User: Two sequences to start from.
Target, a bacterial transketolase 2, possibly one domain of it: MNNIEIEKLIKISYEIRKDVINMLAKAGSGHLGGSLGMADIFTVLYFNELKHDPLQPDWELRDRVIVSNGHIAPVWYATLSNAGYFSKKELFSLRQFGSRLQGHPSRLSGLPGIESSSGSLGQGLSVAVGMALAAKFFQSNYRVFCLMGDGELQEGNVWEAFMSAGHYKLANLLAIVDRNRLQIDGNTEEVMSIEPLKNKIIDFNWNVLECDGNDIKDILRCFKSVSWSQKPTCVIANTVMGRGVKSIENDHLWHGKAPNNEEAINFLIELKDYYTKFLVNN
Starting binder, a 91-residue minibinder: DDFLNNKNLKNMSEEEVLKEVEKLAKEFFGSVEVSSDGKEYVFKVKEDLDVTIEFEGDEIEVEVSDGEFFSHHKSGGEALRLIRKILKHLQ

Structure prediction before any mutation:
């Protein structure tokens, strides 16, 4: 990947983060910190890695994306809009009556780009396993990506899904764990520890890769390293909740909080300062 | 007092909001070119810097610099305070 292509992805991640801040300020509720932390993963996924076509959202050959942690819907919606699935103006209808953009994604909403409804933590990986099994059984060539929060790994059924995927050698399945060590109730390691995470997943017969989930170049390196052969792969993406807005980085109180208009303007100013080092170098 | 200012600003007419935006633009940038299609009001303060105002029902939409700053307000005074802050930052 050359520097021009990486710079393009950085500029997209900036647009996605701006859209997240602006849409949540309009909605008055939602998950700012988690969405900002995941922006770089969604950028690389939708603008470099996935086989998909926003003009044909039901394209049979498309890769499938399951977002198990549905409360990061704002960054997912902002990403889908920036990719061309629907207009950016629609982002400002989040959580409104009749909107296709619900607080947690729903397939019944009619929004293009959504494969399944999100619900309680821990269910998305099981759905992704089922999709990857179906693809393998019917000899379909699509891949399945499951994005999940590290707090979900406290649920026993997630480990049942890891075991099943490993047993069936679902090489077309990629789980991406947002490892920010925070959840609604506080620091994940203080609530219920899941360490050692990497070795546990390896023991379920998965390949495990790690990356800096807020460094686009490192995410690109990591995704390029996936073999798509013999085993499912888990990427542990280490992220900073609230990344890009220095005043709220790693502040768990901003995990599920939306900014008011004054806060949003301040955060947009901080965000511009964060990206200045990348934009000035060009 | 901010309370009294907030009450007055909630009662601002669209024309009053637009006049104050033009005043702010001149204050920070010296000149402004104003255009409108009857729904959107565009305040061009320099190349690549516009303030766009749209009135939608009981809300005021504000966009600055091609969506770099985008906000919605139910109060003309709140909108003007935030526009002032943005323009000061971009000057």
């Amino acid at each position: 990947m050359n520097n021009i292509e990486i710079e393009k992805l950085i500029k997209i991640s900036y647009e996605i983060r701006k859209d997240v801040i602006n849409m949540l300020a309009k909605a008055g509720s939602g998950h700012l910190g988690g969405s900002l932390g995941m922006a770089d993963i969604f950028t690389v996924l939708y603008f470099n890695e996935l086989k998909h076509d926003p003009l044909q959202p039901d394209w049979e050959l498309r890769d499938r994306v399951i977002v198990s942690n549905g409360h990061i819907a704002p960054v997912w919606y902002a990403t889908l809009s920036n990719a061309g699935y629907f207009s950016k103006k629609e982002l400002f209808s989040l959580r409104q009556f009749g909107s296709r953009l619900q607080g947690h994604p729903s397939r019944l909403s009619g929004l293009p780009g959504i494969e399944s409804s999100s619900g309680s933590l821990g269910q998305g990986l099981s759905v992704a396993v089922g999709m990857a099994l179906a693809a393998k059984f019917f000899q379909s060539n699509y891949r399945v990506f499951c994005l999940m929060g590290d707090g979900e790994l406290q649920e026993g059924n997630v480990w049942e899904a890891f075991m099943s995927a490993g047993h069936y050698k679902l090489a077309n399945l990629l789980a991406i764990v947002d490892r920010n060590r925070l959840q609604i109730d506080g620091n994940t390691e203080e609530v219920m520890s899941i360490e050692p995470l990497k070795n546990k997943i390896i023991d379920f017969n998965w390949n495990v890769l790690e990356c800096d989930g807020n460094d686009i170049k490192d995410i690109l390196r990591c995704f390029k390293s996936v073999s798509w052969s013999q085993k499912p792969t888990c990427v542990i993406a280490n992220t900073v909740m609230g990344r890009g807005v220095k005043s709220i980085e790693n502040d768990h109180l901003w995990h599920g909080k939306a900014p008011n208009n004054e806060e949003a303007i301040n955060f947009l100013i901080e965000l511009k300062d964060y990206y200045t080092k990348f934009l000035v170098n060009n | 007092d901010d309370f009294l200012n907030n009450k007055n600003l909630k009662n601002m007419s669209e024309e009053e909001v637009l006049k104050e935006v033009e005043k702010l633009a001149k204050e920070f940038f010296g000149s402004v070119e104003v255009s409108s299609d009857g729904k959107e009001y565009v305040f061009k303060v320099k190349e690549d810097l516009d303030v766009t105002i749209e009135f939608e029902g009981d809300e005021i939409e504000v966009e600055v610099s091609d969506g770099e700053f985008f906000s919605h307000h139910k109060s003309g005074g709140e909108a003007l305070r935030l526009i002032r802050k943005i323009l000061k930052h971009l000057q």
Where does the binder sit, and what holds it there?

Advisor: It lies against helices of the target. The target's Ile265, Leu268 and Ile269 form a greasy patch, with Asn22 and Phe92 making a second contact area. Around them are charged and polar residues: Lys18, Lys26, Lys272, Glu262, Asp273, Tyr14, Asn261 and Asn266. The binder meets this surface with strand 5 (Glu68, Phe69, Phe70), the loop after it (His72, His73) and helix 3 (Leu82, Lys85, Ile86, His89). Glu59, on strand 4, pairs with the target's Lys26.

User: How much of this is measured?

Advisor: None of it. The structures are models, and every statement about binding is a computed prediction with no laboratory affinity behind it. The starting design is the first reference, and a variant replaces it only if predicted to bind better.

User: Take Glu78Arg first. What does Glu78 do?

Advisor: Glu78 is on helix 3, only just within reach of the target's Asn261. With arginine there, computed binding goes down by a large margin, so the reference stays. The model gives no reliable placement for Arg78, so its contacts can't be read. The substitution reverses the charge, which may be what hurts, but the slight original contact doesn't explain so large a drop.

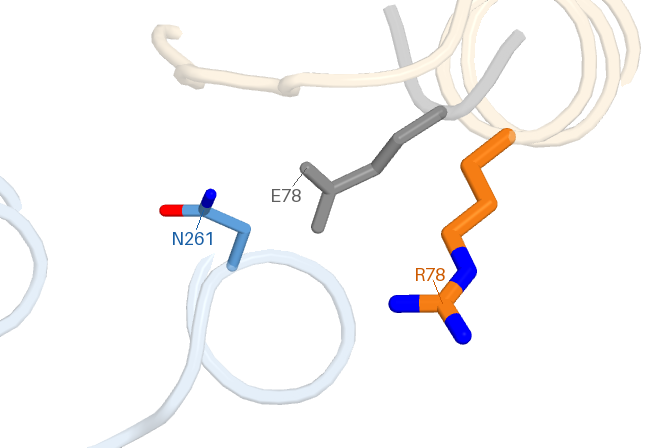
Close-up of Glu78Arg, with the old side chain in gray, the new one in orange and the target's Asn261 in blue. Dashes in these pictures mark polar contacts in a single prediction; the text follows the consensus of the predictions, so the two can differ.

User: Next, Phe69Val, on strand 5.

Advisor: Phe69 presses into the greasy patch, touching the target's Ile265, Leu268 and Ile269. The valine variant is predicted to bind far more weakly, and the reference is kept. Its pose is too uncertain to show what Val69 touches. A likely reason is size: valine is also hydrophobic, but much smaller, so it can cover less of the patch.

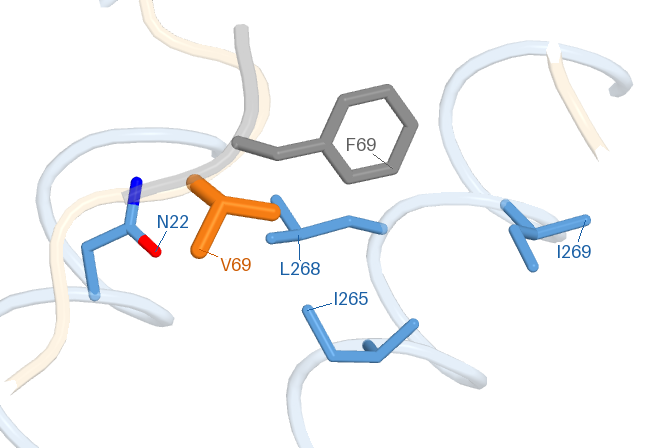
Close-up of Phe69Val with the target's Asn22, Ile265, Leu268 and Ile269.

User: And His89Gln, towards the end of helix 3?

Advisor: His89 lies against the target's Ile269. With glutamine, the variant is predicted to bind more weakly, a plain loss rather than a large one, and the reference doesn't change. No dependable contacts are modelled for Gln89. Glutamine has no ring to set against the isoleucine, which probably contributes.

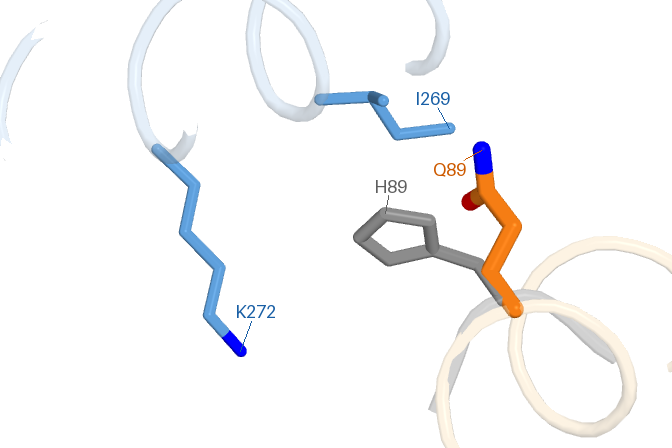
Close-up of His89Gln, laid onto the earlier design's pose, with the target's Ile269 and Lys272.

User: What about Glu68Asp? That keeps the charge and shortens the side chain.

Advisor: Glu68, on strand 5, hydrogen-bonds to the target's Tyr14 and forms a salt bridge with its Lys272. With aspartate, computed binding goes up, and this variant becomes the reference. Asp68 keeps both interactions, adds a salt bridge with the target's Lys18 and packs against Tyr14. One acid now serves two lysines, a reasonable explanation for the gain. Elsewhere, Phe69 and Leu90 now touch Lys272, and Glu78 hydrogen-bonds to Asn261.

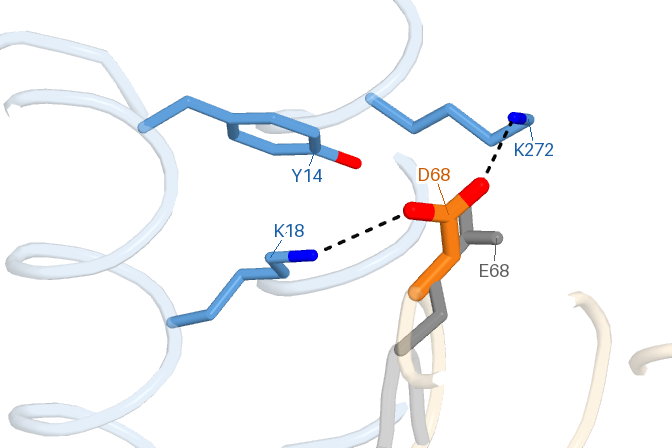
Close-up of Glu68Asp with the target's Tyr14, Lys18 and Lys272.

User: On that new reference, try His89Tyr.

Advisor: His89 still has only the target's Ile269 as a partner. The tyrosine variant is predicted to bind more tightly, so it is the next reference. Tyr89 stays on Ile269, extends over Lys272 and Asp273, and hydrogen-bonds to Asp273. A larger aromatic ring with a hydroxyl group suits a spot where a greasy residue sits beside charged ones, and that probably accounts for the improvement.

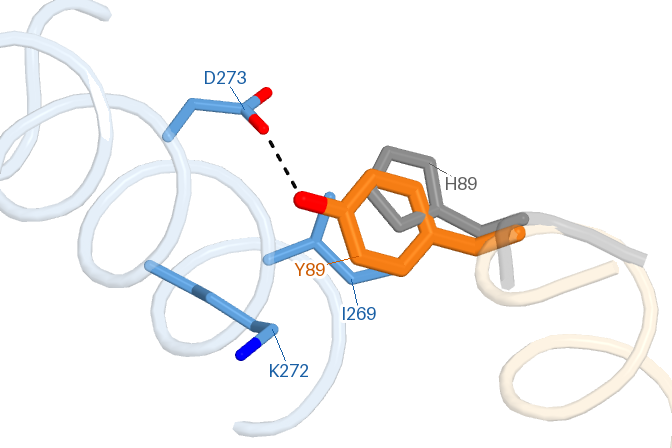
Close-up of His89Tyr with the target's Ile269, Lys272 and Asp273.

User: Now Phe70His, back on strand 5.

Advisor: Phe70 packs against the target's Asn22 and Phe92. Swapping in histidine leaves computed binding about level, and the reference stays put. His70 touches the same two residues. Both side chains are aromatic, which may be why the exchange costs so little.

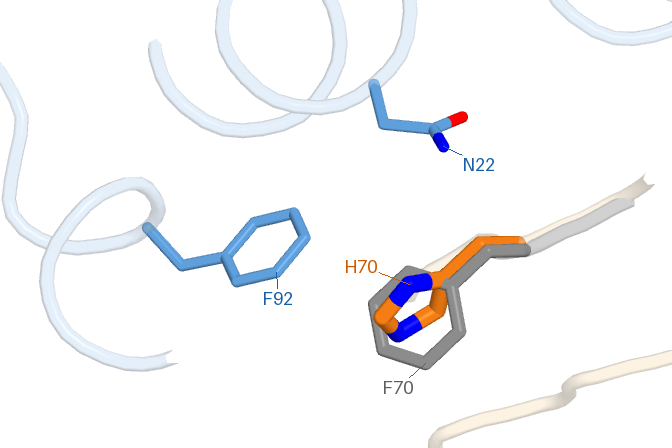
Close-up of Phe70His with the target's Asn22 and Phe92.

User: Asp68Ala would remove the acid at position 68. What follows?

Advisor: In the reference, Asp68 hydrogen-bonds to the target's Tyr14 and bridges to Lys18 and Lys272. Without it, the variant is predicted to bind far more weakly, and the reference holds. Ala68 is left with only slight contact with Tyr14, Lys18 and Leu268. Alanine has no charge to offer the two lysines, so losing those salt bridges is the likely cause.

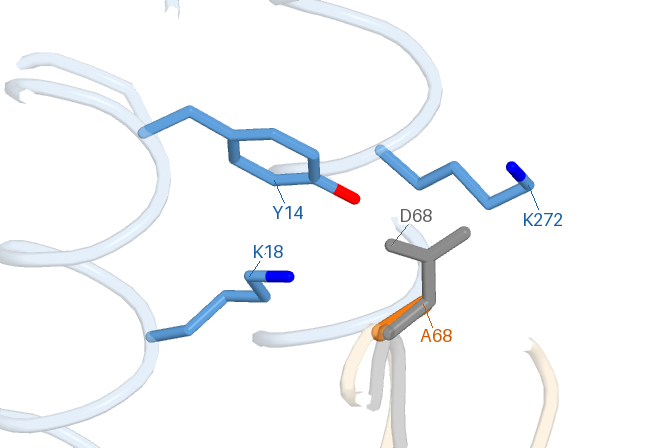
Close-up of Asp68Ala with the target's Tyr14, Lys18 and Lys272.

User: Then Ile86Pro, in the middle of helix 3.

Advisor: Ile86 packs against the target's Ile265. Computed binding goes down steeply with proline, and the reference is unchanged. Yet Pro86 still packs against Ile265, so the direct contact doesn't explain the result. The cause may lie within the binder: proline fits poorly inside a helix, and this helix carries much of the interface.

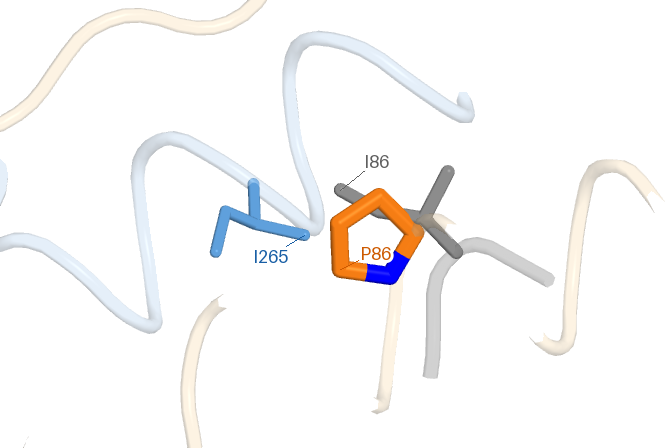
Close-up of Ile86Pro with the target's Ile265.

User: Same position, but Ile86Arg?

Advisor: The starting point is the same, Ile86 against the target's Ile265. This variant, too, is predicted to bind much more weakly, so the reference remains. The model isn't sure where Arg86 goes, and no contact can be claimed for it. Putting a long, charged side chain where a greasy one met an isoleucine is a probable reason.

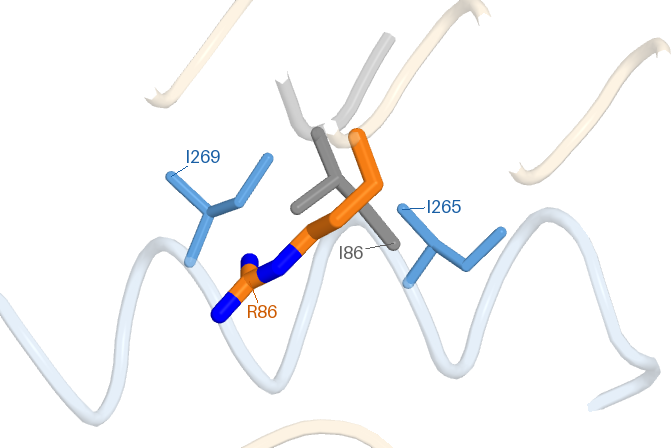
Close-up of Ile86Arg with the target's Ile265 and Ile269.

User: Leu90Asp places an acid near a target lysine. How does that fare?

Advisor: Leu90, next to last in the chain, packs against the target's Lys272. With aspartate, predicted binding falls sharply, and the reference is retained. Asp90 does form a salt bridge with Lys272, and Phe69 picks up contact with Ile265. Those gains evidently don't make up for what is lost. Giving up leucine's hydrophobic surface may matter, but the contacts alone don't account for the size of the fall.

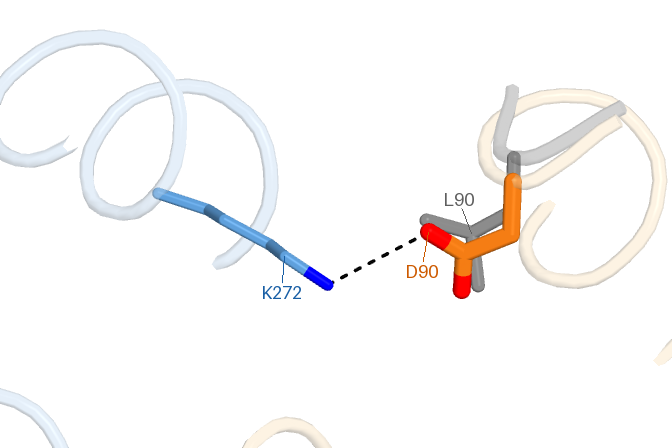
Close-up of Leu90Asp with the target's Lys272.

User: Return to position 68 with Asp68Phe.

Advisor: Asp68 still holds the target's Tyr14, Lys18 and Lys272. The phenylalanine variant is predicted to bind far more weakly, and the reference carries on. There is no trustworthy placement for Phe68. Like alanine, phenylalanine can't pair with the lysines, and its bulk doesn't make up for the missing charge.

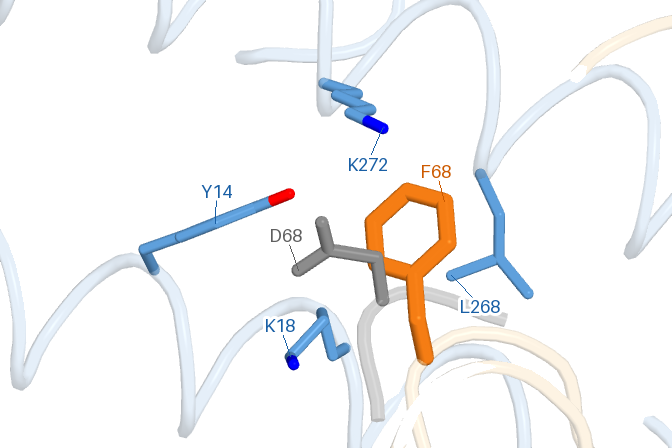
Close-up of Asp68Phe with the target's Tyr14, Lys18, Leu268 and Lys272.

User: And Tyr89Trp, an even larger aromatic?

Advisor: Tyr89 packs on the target's Ile269, Lys272 and Asp273, and hydrogen-bonds to Asp273. With tryptophan, computed binding goes down by a wide margin, leaving the reference as it was. Trp89 keeps Ile269 and Lys272 but loses both interactions with Asp273, while Phe69 gains contact with Ile265. The lost hydrogen bond probably matters, and the extra bulk may not fit well.

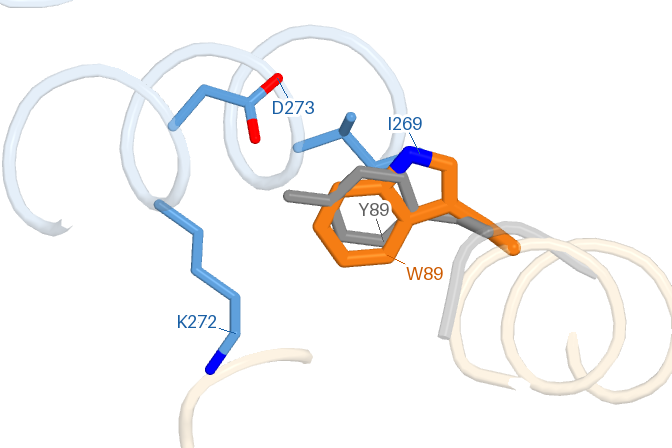
Close-up of Tyr89Trp with the target's Ile269, Lys272 and Asp273.

User: Next is His73Pro, in the loop between strand 5 and helix 3.

Advisor: His73 packs against the target's Asn261. The proline variant is predicted to bind more tightly and becomes the reference. Pro73 makes less contact with Asn261 than histidine did, so the interface doesn't explain the gain. Proline is rigid, and a steadier loop is one possible reason.

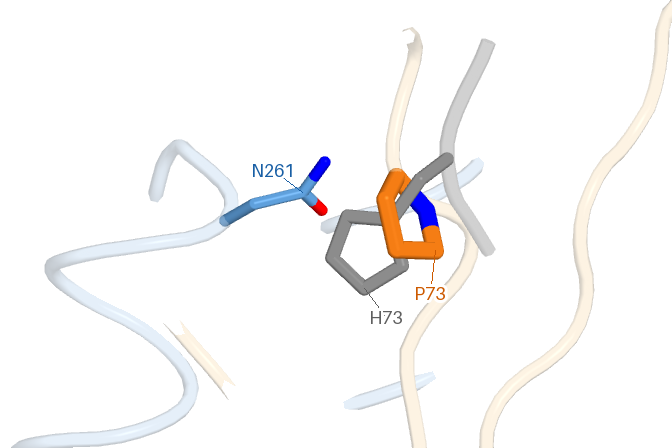
Close-up of His73Pro with the target's Asn261.

User: One residue along, Lys74Arg?

Advisor: Lys74 only grazes the target's Asn261. Predicted binding is essentially unchanged, and the reference stays. Arg74 grazes the same residue. The charge is the same and the contact is slight in both cases, so a flat result makes sense.

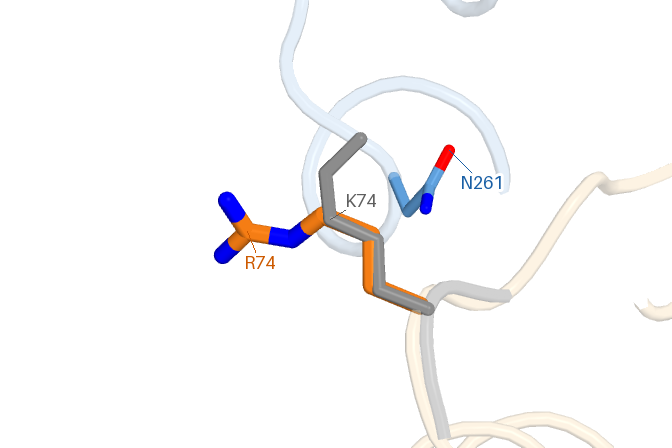
Close-up of Lys74Arg with the target's Asn261.

User: Arg81Ala, on helix 3, trims a long side chain.

Advisor: Arg81 comes near the target's Glu262 without making much of it. Removing it makes no real difference to computed binding, and the reference is kept. Ala81 has no steady contact with the target, and the neighbouring Leu82 loses its packing on Glu262. Arg81 seems to have contributed little despite its opposite charge.

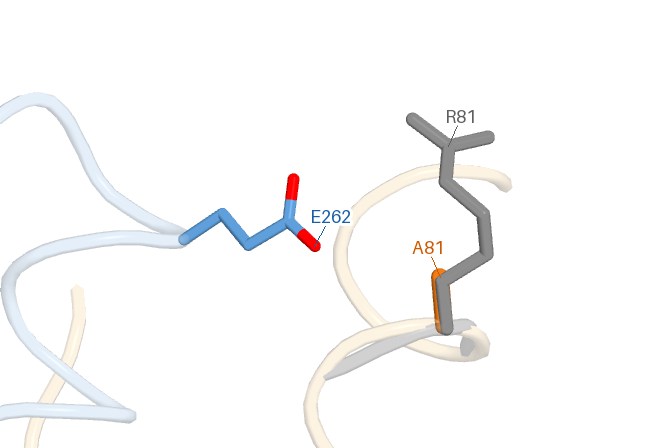
Close-up of Arg81Ala with the target's Glu262.

User: What of Glu59Asp, on strand 4?

Advisor: Glu59 forms a salt bridge with the target's Lys26. The aspartate variant comes out about even with the reference, which is not replaced. Asp59 has no steady contact, perhaps because its shorter side chain falls short of the lysine. In the prediction, then, this salt bridge carries little weight.

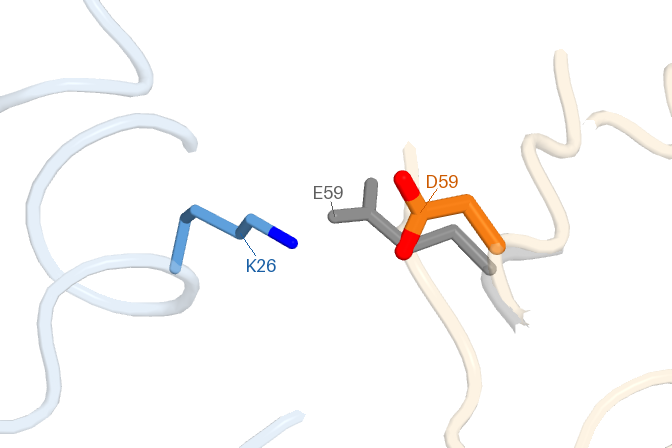
Close-up of Glu59Asp with the target's Lys26.

User: And Phe70Leu?

Advisor: Phe70 packs against the target's Asn22 and Phe92, and so does Leu70. Predicted binding hardly moves, so the reference stands. Leucine is hydrophobic but not aromatic, so a ring doesn't appear essential here.

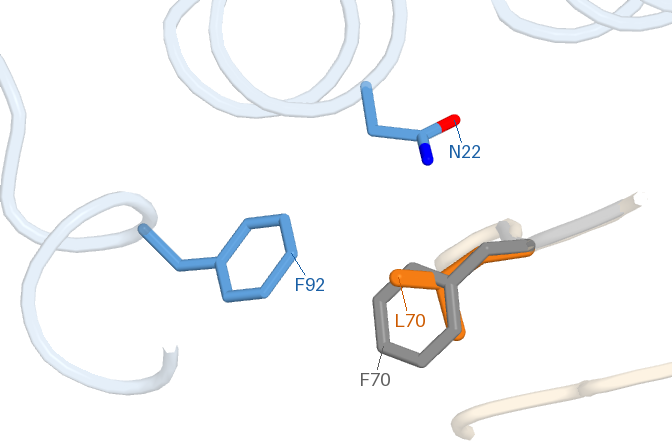
Close-up of Phe70Leu with the target's Asn22 and Phe92.

User: Which design is best overall?

Advisor: The one carrying Glu68Asp, His89Tyr and His73Pro, predicted to bind far more tightly than the starting design.
Final binder: DDFLNNKNLKNMSEEEVLKEVEKLAKEFFGSVEVSSDGKEYVFKVKEDLDVTIEFEGDEIEVEVSDGDFFSHPKSGGEALRLIRKILKYLQ

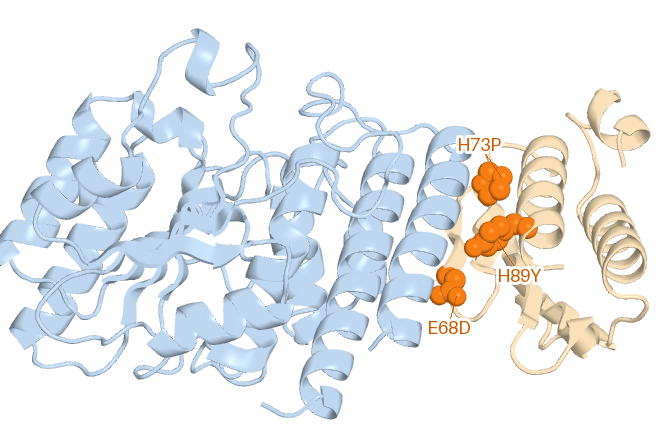
The whole final complex, with the target in pale blue, the binder in pale orange and the side chains that differ from the start as orange spheres.

User: So what does this target want from a binder?

Advisor: The predictions favor a short acid at position 68, where aspartate reaches the target's Tyr14, Lys18 and Lys272; glutamate is weaker, and alanine and phenylalanine are far worse. Position 89 favors tyrosine, which covers Ile269 and Lys272 and hydrogen-bonds to Asp273. Histidine and tryptophan both fall short of it, and glutamine is weaker than histidine.

The greasy patch calls for hydrophobic side chains: a large one at 69, where valine falls well short of phenylalanine, and isoleucine at 86, where proline and arginine both do badly. Leucine is much preferred to aspartate at 90, so a new salt bridge isn't always a gain. Arginine is best avoided at 78, where the final model has Glu78 bonded to Asn261.

Proline helps in the loop at 73 but hurts in the helix at 86. Positions 59, 70, 74 and 81 tolerate the substitutions tried. His72, Leu82 and Lys85 also touch the target in the final model, but they were never varied, so their importance remains open.